Scientist: One target phenylalanine lies against both the first and second helices of this 73-residue minibinder. The target is a MarR family transcriptional regulator from Paenibacillus.

Target sequence: MGTEKELFAERFRSALQNLKKKMTHDFANQFNHGLTTPQFYILFMIRENGTCKVTALAEQMGVKPSAISVMIDKMVNQGYVIRLADTSDRRVVLLQITEAGLLVVKEFEQQSNEMIGKYFDKLSVDEIESMIKTFEKMNGTI

Starting binder: MDQSVLIKHYERAVKKALKRLKEVRKNAGKMSRKEYKEALIKVLQIVMLAVLPRWLFSPDDPEMRAFLEANKA

A model of the two together, with the target as the first chain:
């Protein structure tokens, strides 16, 4: 039998992990644009960088560059991404998001925001205030 | 590729959320309990949405897991 502190800490850790798993699953299941979760992640990263290299995405994700290229082929065909040649090194492929791709990312963010709202809507206003104040206290803000 | 892009994205969201929280608290006396709750949820949504890309890049997601396992460098 563990101590009360160890049992409480394990309960807290488990609750956080389960919430993360549930939210991840719900976000993936709400999206209907014909993109897989890895493809959507790549599209988001391209938006945030403006342009990015195929090799940089592959390195960040720990995958082969050919795997990124295959996924990019689909998104180019769908009109979400374009390929550009780097003017300083023609062997370098740059990726840029299109206006259609920006719309897809925005729609995913709107759906995700709706889902997030449903999670917090389960709480009372007092519970939400207490949660915020607890984190402020831990940060020394109050 | 630089993880600082995701960190800067998150930092912008936090600054926006803190500004909105101050506004919500300043105006709390003018809101019904329902309106106040909805305003607080909107503040939390700003932050939670900003962390979403990091959560999706996770082996907890079956499509992401399958992709990462099949294509390891």
């Amino acid at each position: 039998m563990g101590t009360e502190k160890e049992l409480f800490a394990e309960r807290f850790r488990s609750a956080l992990q389960n919430l993360k798993k549930k939210m991840t699953h719900d976000f993936a299941n709400q999206f209907n644009h014909g993109l897989t979760t890895p493809q959507f992640y790549i599209l988001f990263m391209i938006r945030e960088n403006g342009t990015c290299k195929v090799t940089a995405l592959a390195e960040q994700m720990g995958v082969k560059p050919s795997a990124i290229s295959v996924m990019i082929d689909k998104m180019v065909n769908q009109g979400y991404v374009i390929r550009l040649a780097d003017t300083s090194d023609r062997r370098v492929v740059l990726l840029q998001i299109t206006e259609a791709g920006l719309l897809v990312v925005k729609e995913f963010e709107q759906q995700s925001n709706e889902m997030i709202g449903k999670y917090f809507d389960k709480l009372s206003v007092d519970e939400i205030e207490s949660m915020i104040k607890t984190f402020e206290k831990m940060n020394g803000t109050i | 590729m630089d993880q600082s892009v995701l960190i800067k994205h998150y930092e912008r969201a936090v600054k926006k959320a803190l500004k909105r929280l101050k506004e919500v608290r300043k105006n709390a006396g003018k809101m019904s309990r329902k309106e106040y709750k909805e305003a607080l949820i909107k503040v939390l949504q700003i932050v939670m949405l900003a962390v979403l890309p990091r959560w999706l890049f996770s082996p907890d997601d079956p499509e992401m897991r399958a992709f990462l396992e099949a294509n390891k460098a």

Colleague: That is target F44, and the binder's third helix lies nearby, along target T37 and P38. Every structure and outcome here is computed, and none is confirmed by experiment.

Scientist: The first step is A73S. The binder's terminal alanine touches target V63 and makes a backbone hydrogen bond with G62. Is binding preserved?

Colleague: Yes, it's predicted to be essentially preserved, and the starting design remains the incumbent. Serine keeps those contacts, adds a hydrogen bond to the backbone of target G62 and touches K64. Such additions at a chain end may be worth little.

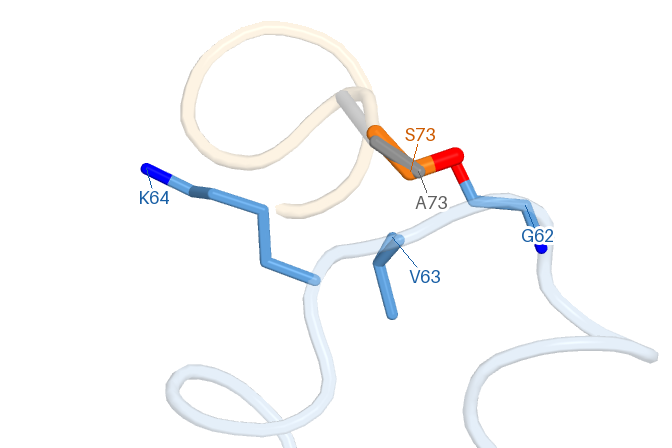
Binder edit A73S beside target G62, V63 and K64, with the old side chain gray, the new one orange and target residues blue. These views use one predicted model apiece and draw its polar contacts as dashes; some don't hold up in repeat predictions, and the text doesn't count them.

Scientist: Next, A73S comes with L18K, at a first-helix leucine with no lasting target contact. Where does that stand against the incumbent?

Colleague: Level with it in predicted binding, so neither edit is kept. The lysine doesn't engage the target either, and serine holds the alanine's contacts with target G62 and V63.

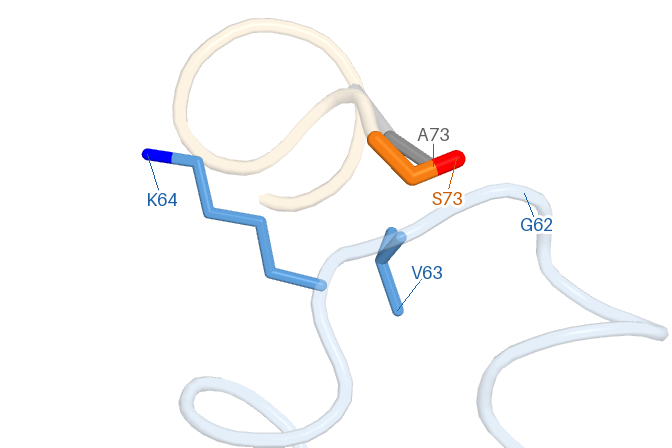
Binder edit A73S with target G62, V63 and K64.

Scientist: Now L44I and F57M, in the second helix. Binder L44 nestles against target F120, M131 and I132, and binder F57 against target Y41 and M61. Should I worry about binding?

Colleague: No, the pair seems to leave predicted binding alone, and the incumbent stays. Isoleucine retains only target F120, and methionine only Y41. Both remain hydrophobic, which may be enough despite the thinner packing.

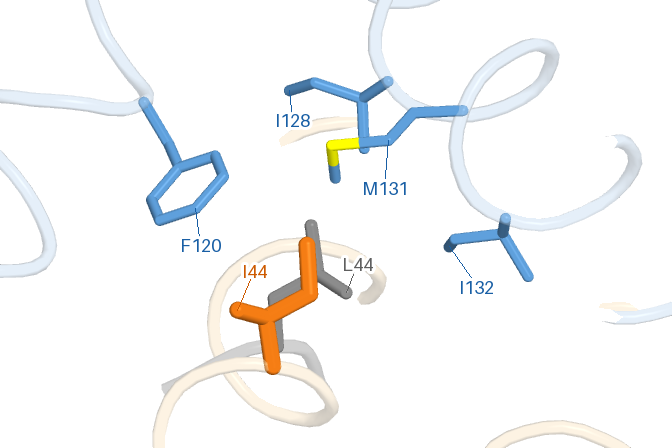
Binder edit L44I with target F120, I128, M131 and I132.

Scientist: Binder L21 only grazes target I132 and E136, while binder L49 rests on target E109. What happens with L21R and L49M?

Colleague: Predicted binding gets weaker, so both are dropped. Yet arginine lies against target I132 and forms a salt bridge with E136, and methionine reaches target E109, S112, N113 and I116. These richer contacts don't explain the loss, and neither edit can be singled out.

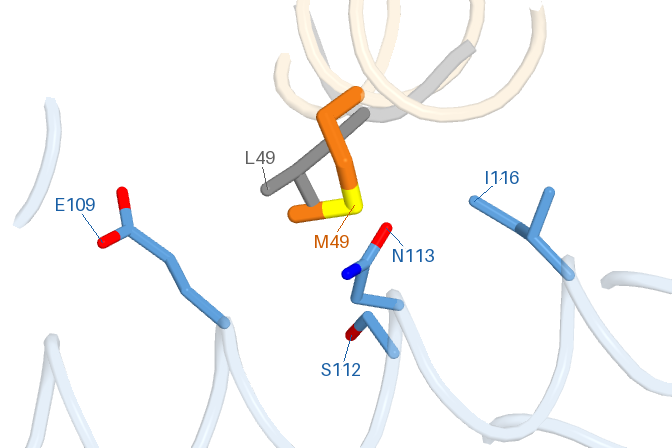
Binder edit L49M with target E109, S112, N113 and I116.

Scientist: Then R12L with L40K. Binder R12 forms a salt bridge with target E48, and binder L40 leans on target I128. Is binding preserved?

Colleague: No, it's predicted to be greatly reduced, and the incumbent stands. Leucine at 12 loses hold of the target, while lysine at 40 still touches target I128 and pairs with E129. The cost could come from losing the E48 bridge, from putting a charge against a hydrophobic patch, or both. A new salt bridge often fails to repay stripping water from a lysine.

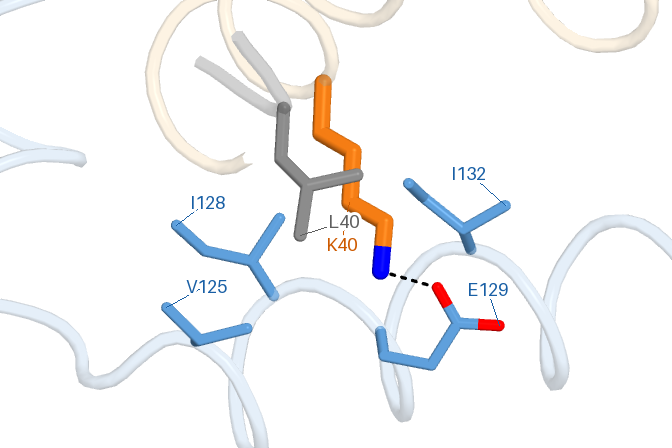
Binder edit L40K with target V125, I128, E129 and I132.

Scientist: Take F57V and E63S. Binder F57 touches target Y41 and M61, and binder E63 touches target T36 and hydrogen bonds to T37. Where does this variant stand?

Colleague: Level with the incumbent, by prediction, so it isn't adopted. Serine gives up the hydrogen bonds and only brushes target T37 and P38. Valine meets target T37, Y41, F44 and F108, suggesting that the binder resettles in a way that may offset the loss.

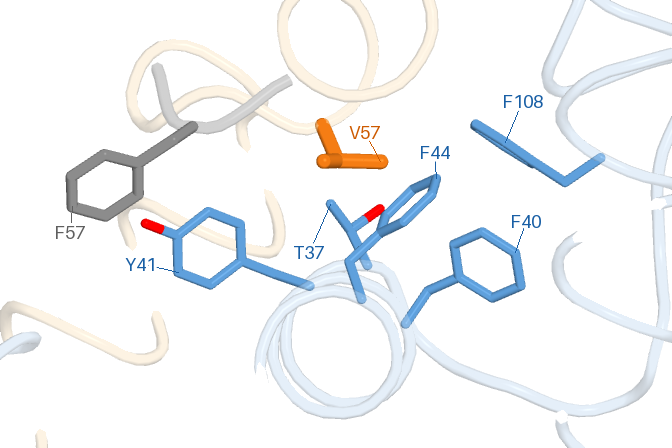
Binder edit F57V with target T37, F40, Y41, F44 and F108, the old binder superimposed on the new pose.

Scientist: E11K reverses a charge in the binder's first helix, where the glutamate has no persistent target partner. Might that wreck binding?

Colleague: No, it's expected to leave binding alone, and it isn't kept. Lysine finds no partner either, which probably explains the indifference.

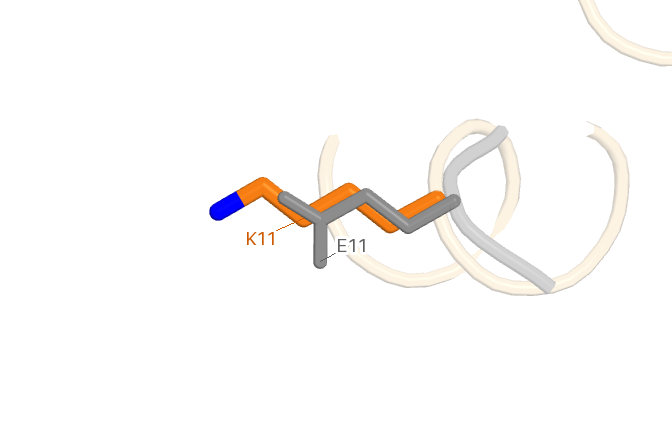
Binder edit E11K, with no target residue near enough to draw.

Scientist: Binder R33 has a salt bridge to target D126. Binder N71 touches target V63 and A67 and bonds backbone to backbone with K64. What happens if we go with R33E and N71S?

Colleague: Nothing really; computed binding is roughly unchanged, so the incumbent stays. Glutamate loses the bridge and rests on target V125, which suggests that bridge is dispensable. Serine lets go of target A67 but keeps V63 and the K64 bond, which needs no particular side chain.

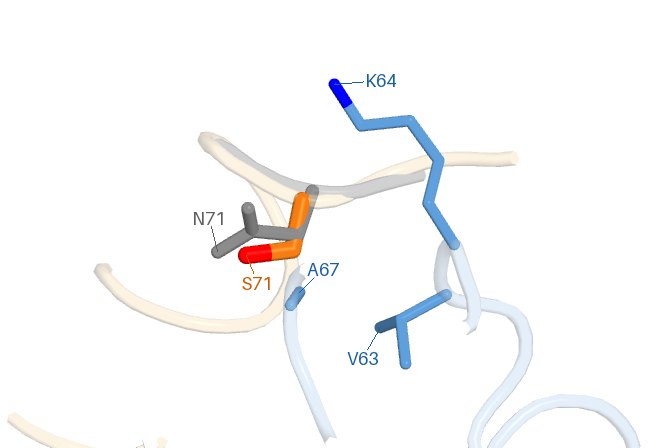
Binder edit N71S with target V63, K64 and A67.

Scientist: Now K37P and L52I, both in the second helix. Binder K37 hydrogen bonds to the backbones of target D121 and L123, forms a salt bridge with D121, and lies along V125 and I128. Binder L52 contacts target F27 and F108. Does binding survive intact?

Colleague: No, it's reduced in the prediction, and both edits are discarded. Isoleucine keeps the leucine's partners, whereas proline retains only target V125. Proline is the likelier culprit, since it removes the polar contacts and can strain a helix, but this step doesn't isolate it.

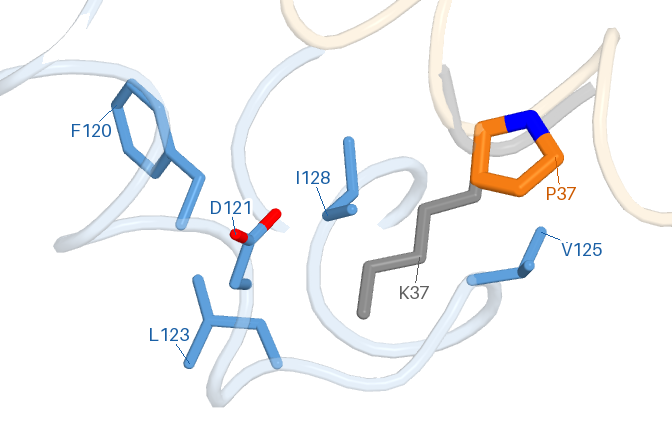
Binder edit K37P with target F120, D121, L123, V125 and I128.

Scientist: N71S returns with A73R. The old binder residues lie along target G62, V63, K64 and A67. How does that compare with the incumbent?

Colleague: Predicted binding is level, and nothing carries forward. Serine again holds target V63 and the K64 backbone, while arginine loses the alanine's contacts and merely skims K64. The binder's last residue appears to contribute little.

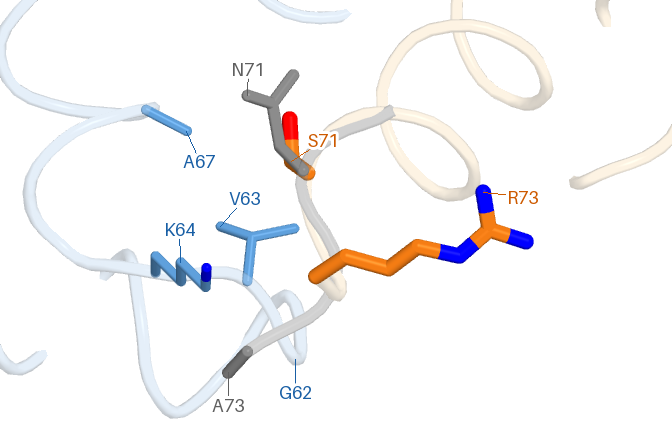
Binder edits N71S and A73R with target G62, V63, K64 and A67.

Scientist: Next come H9Y and D61Y. Binder H9 sits against target F44 and E48, hydrogen bonding to the latter. Binder D61, in a loop, touches and hydrogen bonds to target T37. Should I be worried?

Colleague: No, the pair is predicted to enhance binding, and this becomes the incumbent. Binder Y9 still covers target F44 and E48, but now hydrogen bonds to E109. Binder Y61 loses its hydrogen bond and lies against target T24 and T37. Elsewhere, binder D2 gains a backbone bond with target Q60. The larger rings may cover the surface better, though neither edit can take the credit alone.

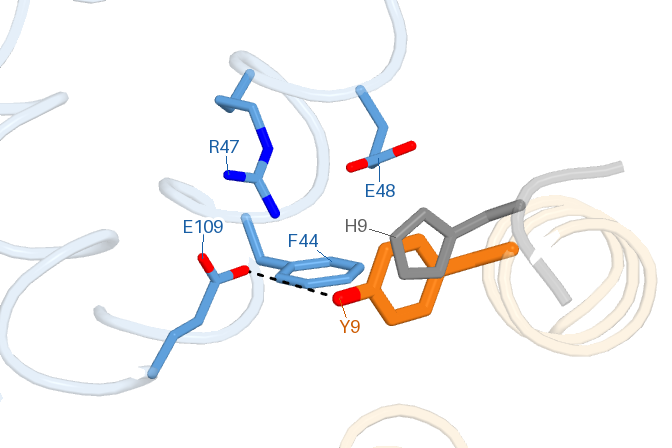
Binder edit H9Y with target F44, R47, E48 and E109.

Scientist: On that background, what happens with L18K alone? Binder L18 still has no stable target contact.

Colleague: Modelled binding is roughly unchanged, so leucine stays. Lysine also stays clear of the target, as fits a position outside the interface.

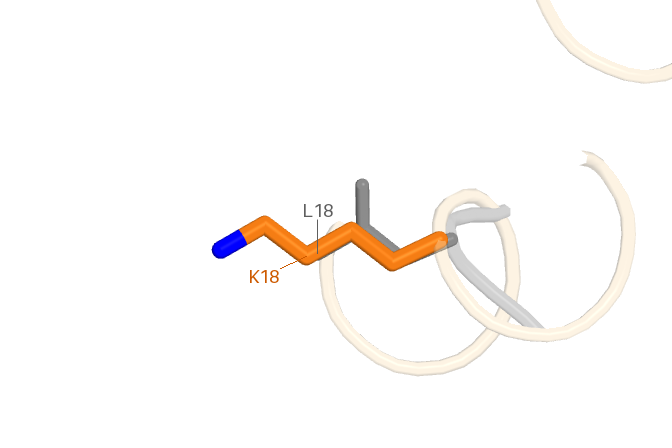
Binder edit L18K, with no target residue close enough to show.

Scientist: Then D2N and K72R. Binder D2 touches target Q60 and bonds to its backbone, while binder K72 hardly reaches target G62, V63 and K64. Is binding preserved?

Colleague: Yes, essentially preserved in the prediction, and the incumbent holds. Both replacements repeat the old contacts, probably because one interaction runs through the backbone and the other is marginal.

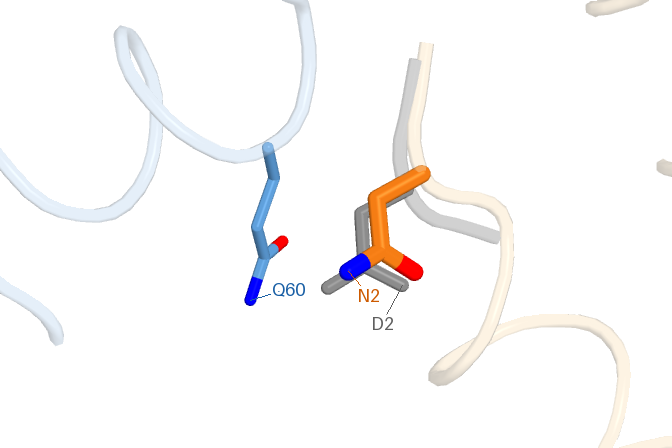
Binder edit D2N with target Q60.

Scientist: A73S comes up again, with the alanine still on target G62 and V63. Where does it stand against this incumbent?

Colleague: Level in computed binding, so it isn't retained. Serine makes the same contacts. Binder K37 picks up a salt bridge with target D121, to no evident benefit.

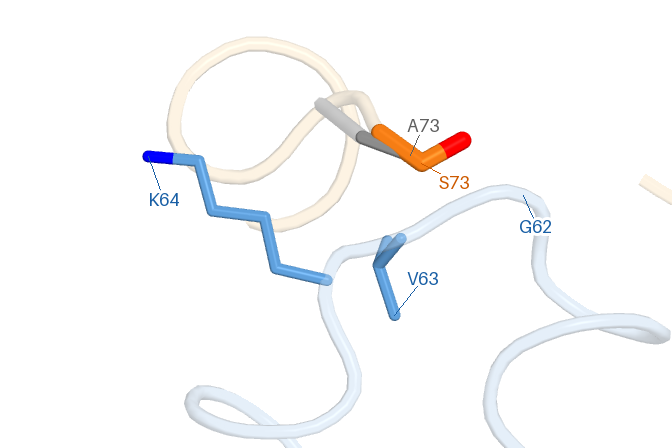
Binder edit A73S near target G62, V63 and K64.

Scientist: P53K changes a second-helix proline that touches target F27 in the incumbent. I'm worried it might wreck binding. Should I be?

Colleague: No, binding is predicted to improve, making this the new incumbent. Lysine stretches along target F44, F108 and E109 and forms a salt bridge with E109, despite the like charge of target R47 nearby. Binder W55 and L56 also gain contact with target T24. Plausibly the lysine's carbon chain suits the aromatic rings while its tip reaches the acid. Removing proline may also ease the helix.

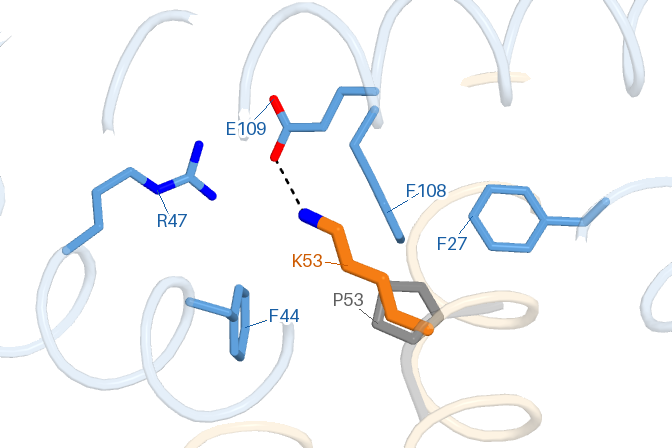
Binder edit P53K with target F27, F44, R47, F108 and E109.

Scientist: Binder Y61 rests on target T24 and T37. What happens with Y61H?

Colleague: Very little in predicted binding, so tyrosine stays. Histidine only grazes target T37, so close packing here seems unnecessary. That hints that binder Y9 matters more in the earlier pair, though removing the aspartate at 61 could also count.

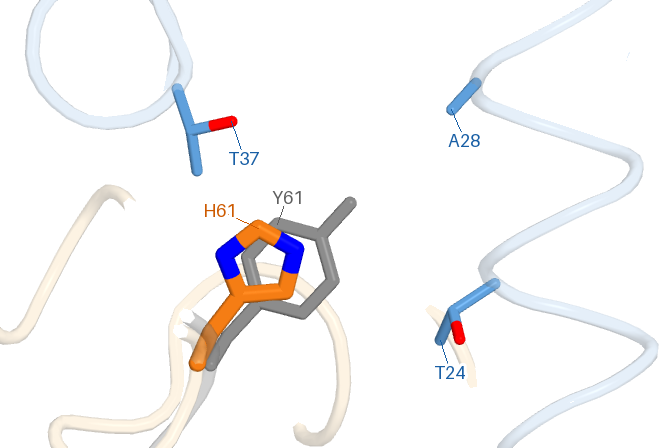
Binder edit Y61H with target T24, A28 and T37.

Scientist: Which design comes out best overall?

Colleague: The one carrying H9Y, P53K and D61Y. Its predicted binding is far better than the starting design's, and its interface is modelled with confidence.

Final binder: MDQSVLIKYYERAVKKALKRLKEVRKNAGKMSRKEYKEALIKVLQIVMLAVLKRWLFSPDYPEMRAFLEANKA

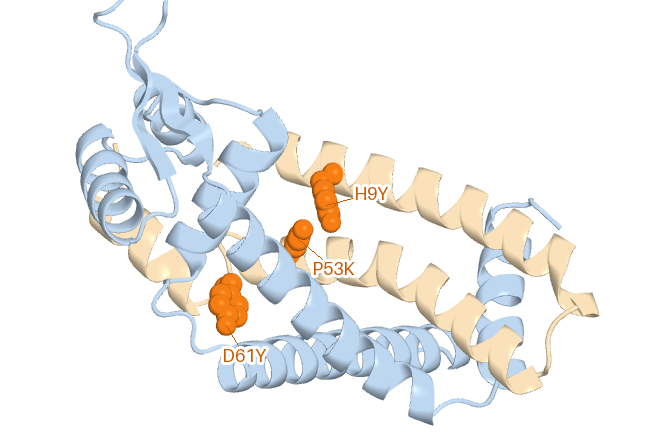
The whole final complex, with the target pale blue, the binder pale orange and the side chains changed by H9Y, P53K and D61Y as orange spheres.

Scientist: So what does this target want from a binder?

Colleague: Around target F44, F108 and E109, the predictions favor side chains that combine a nonpolar body with a polar tip: lysine at binder 53 and probably tyrosine at 9. Binder W55, L56 and F57 supply neighboring hydrophobic packing, although 57 accepts methionine or valine in paired edits. Tyrosine or histidine serves at 61, and binder M64 and F67 seat the third helix on target P38.

Over target F120, I128 and I132, the favored design keeps binder 40, 41, 44 and 48 hydrophobic, with K37 bonding to the target backbone alongside. It also keeps binder R12 paired with target E48. Edits at binder 11, 18 and the chain ends make little predicted difference.

The predictions argue most strongly against losing binder R12 while putting lysine at 40, and also against K37P with L52I and L21R with L49M. They favor preserving the hydrophobic face and the helix beneath it, and an extra contact or salt bridge is no guarantee of a gain.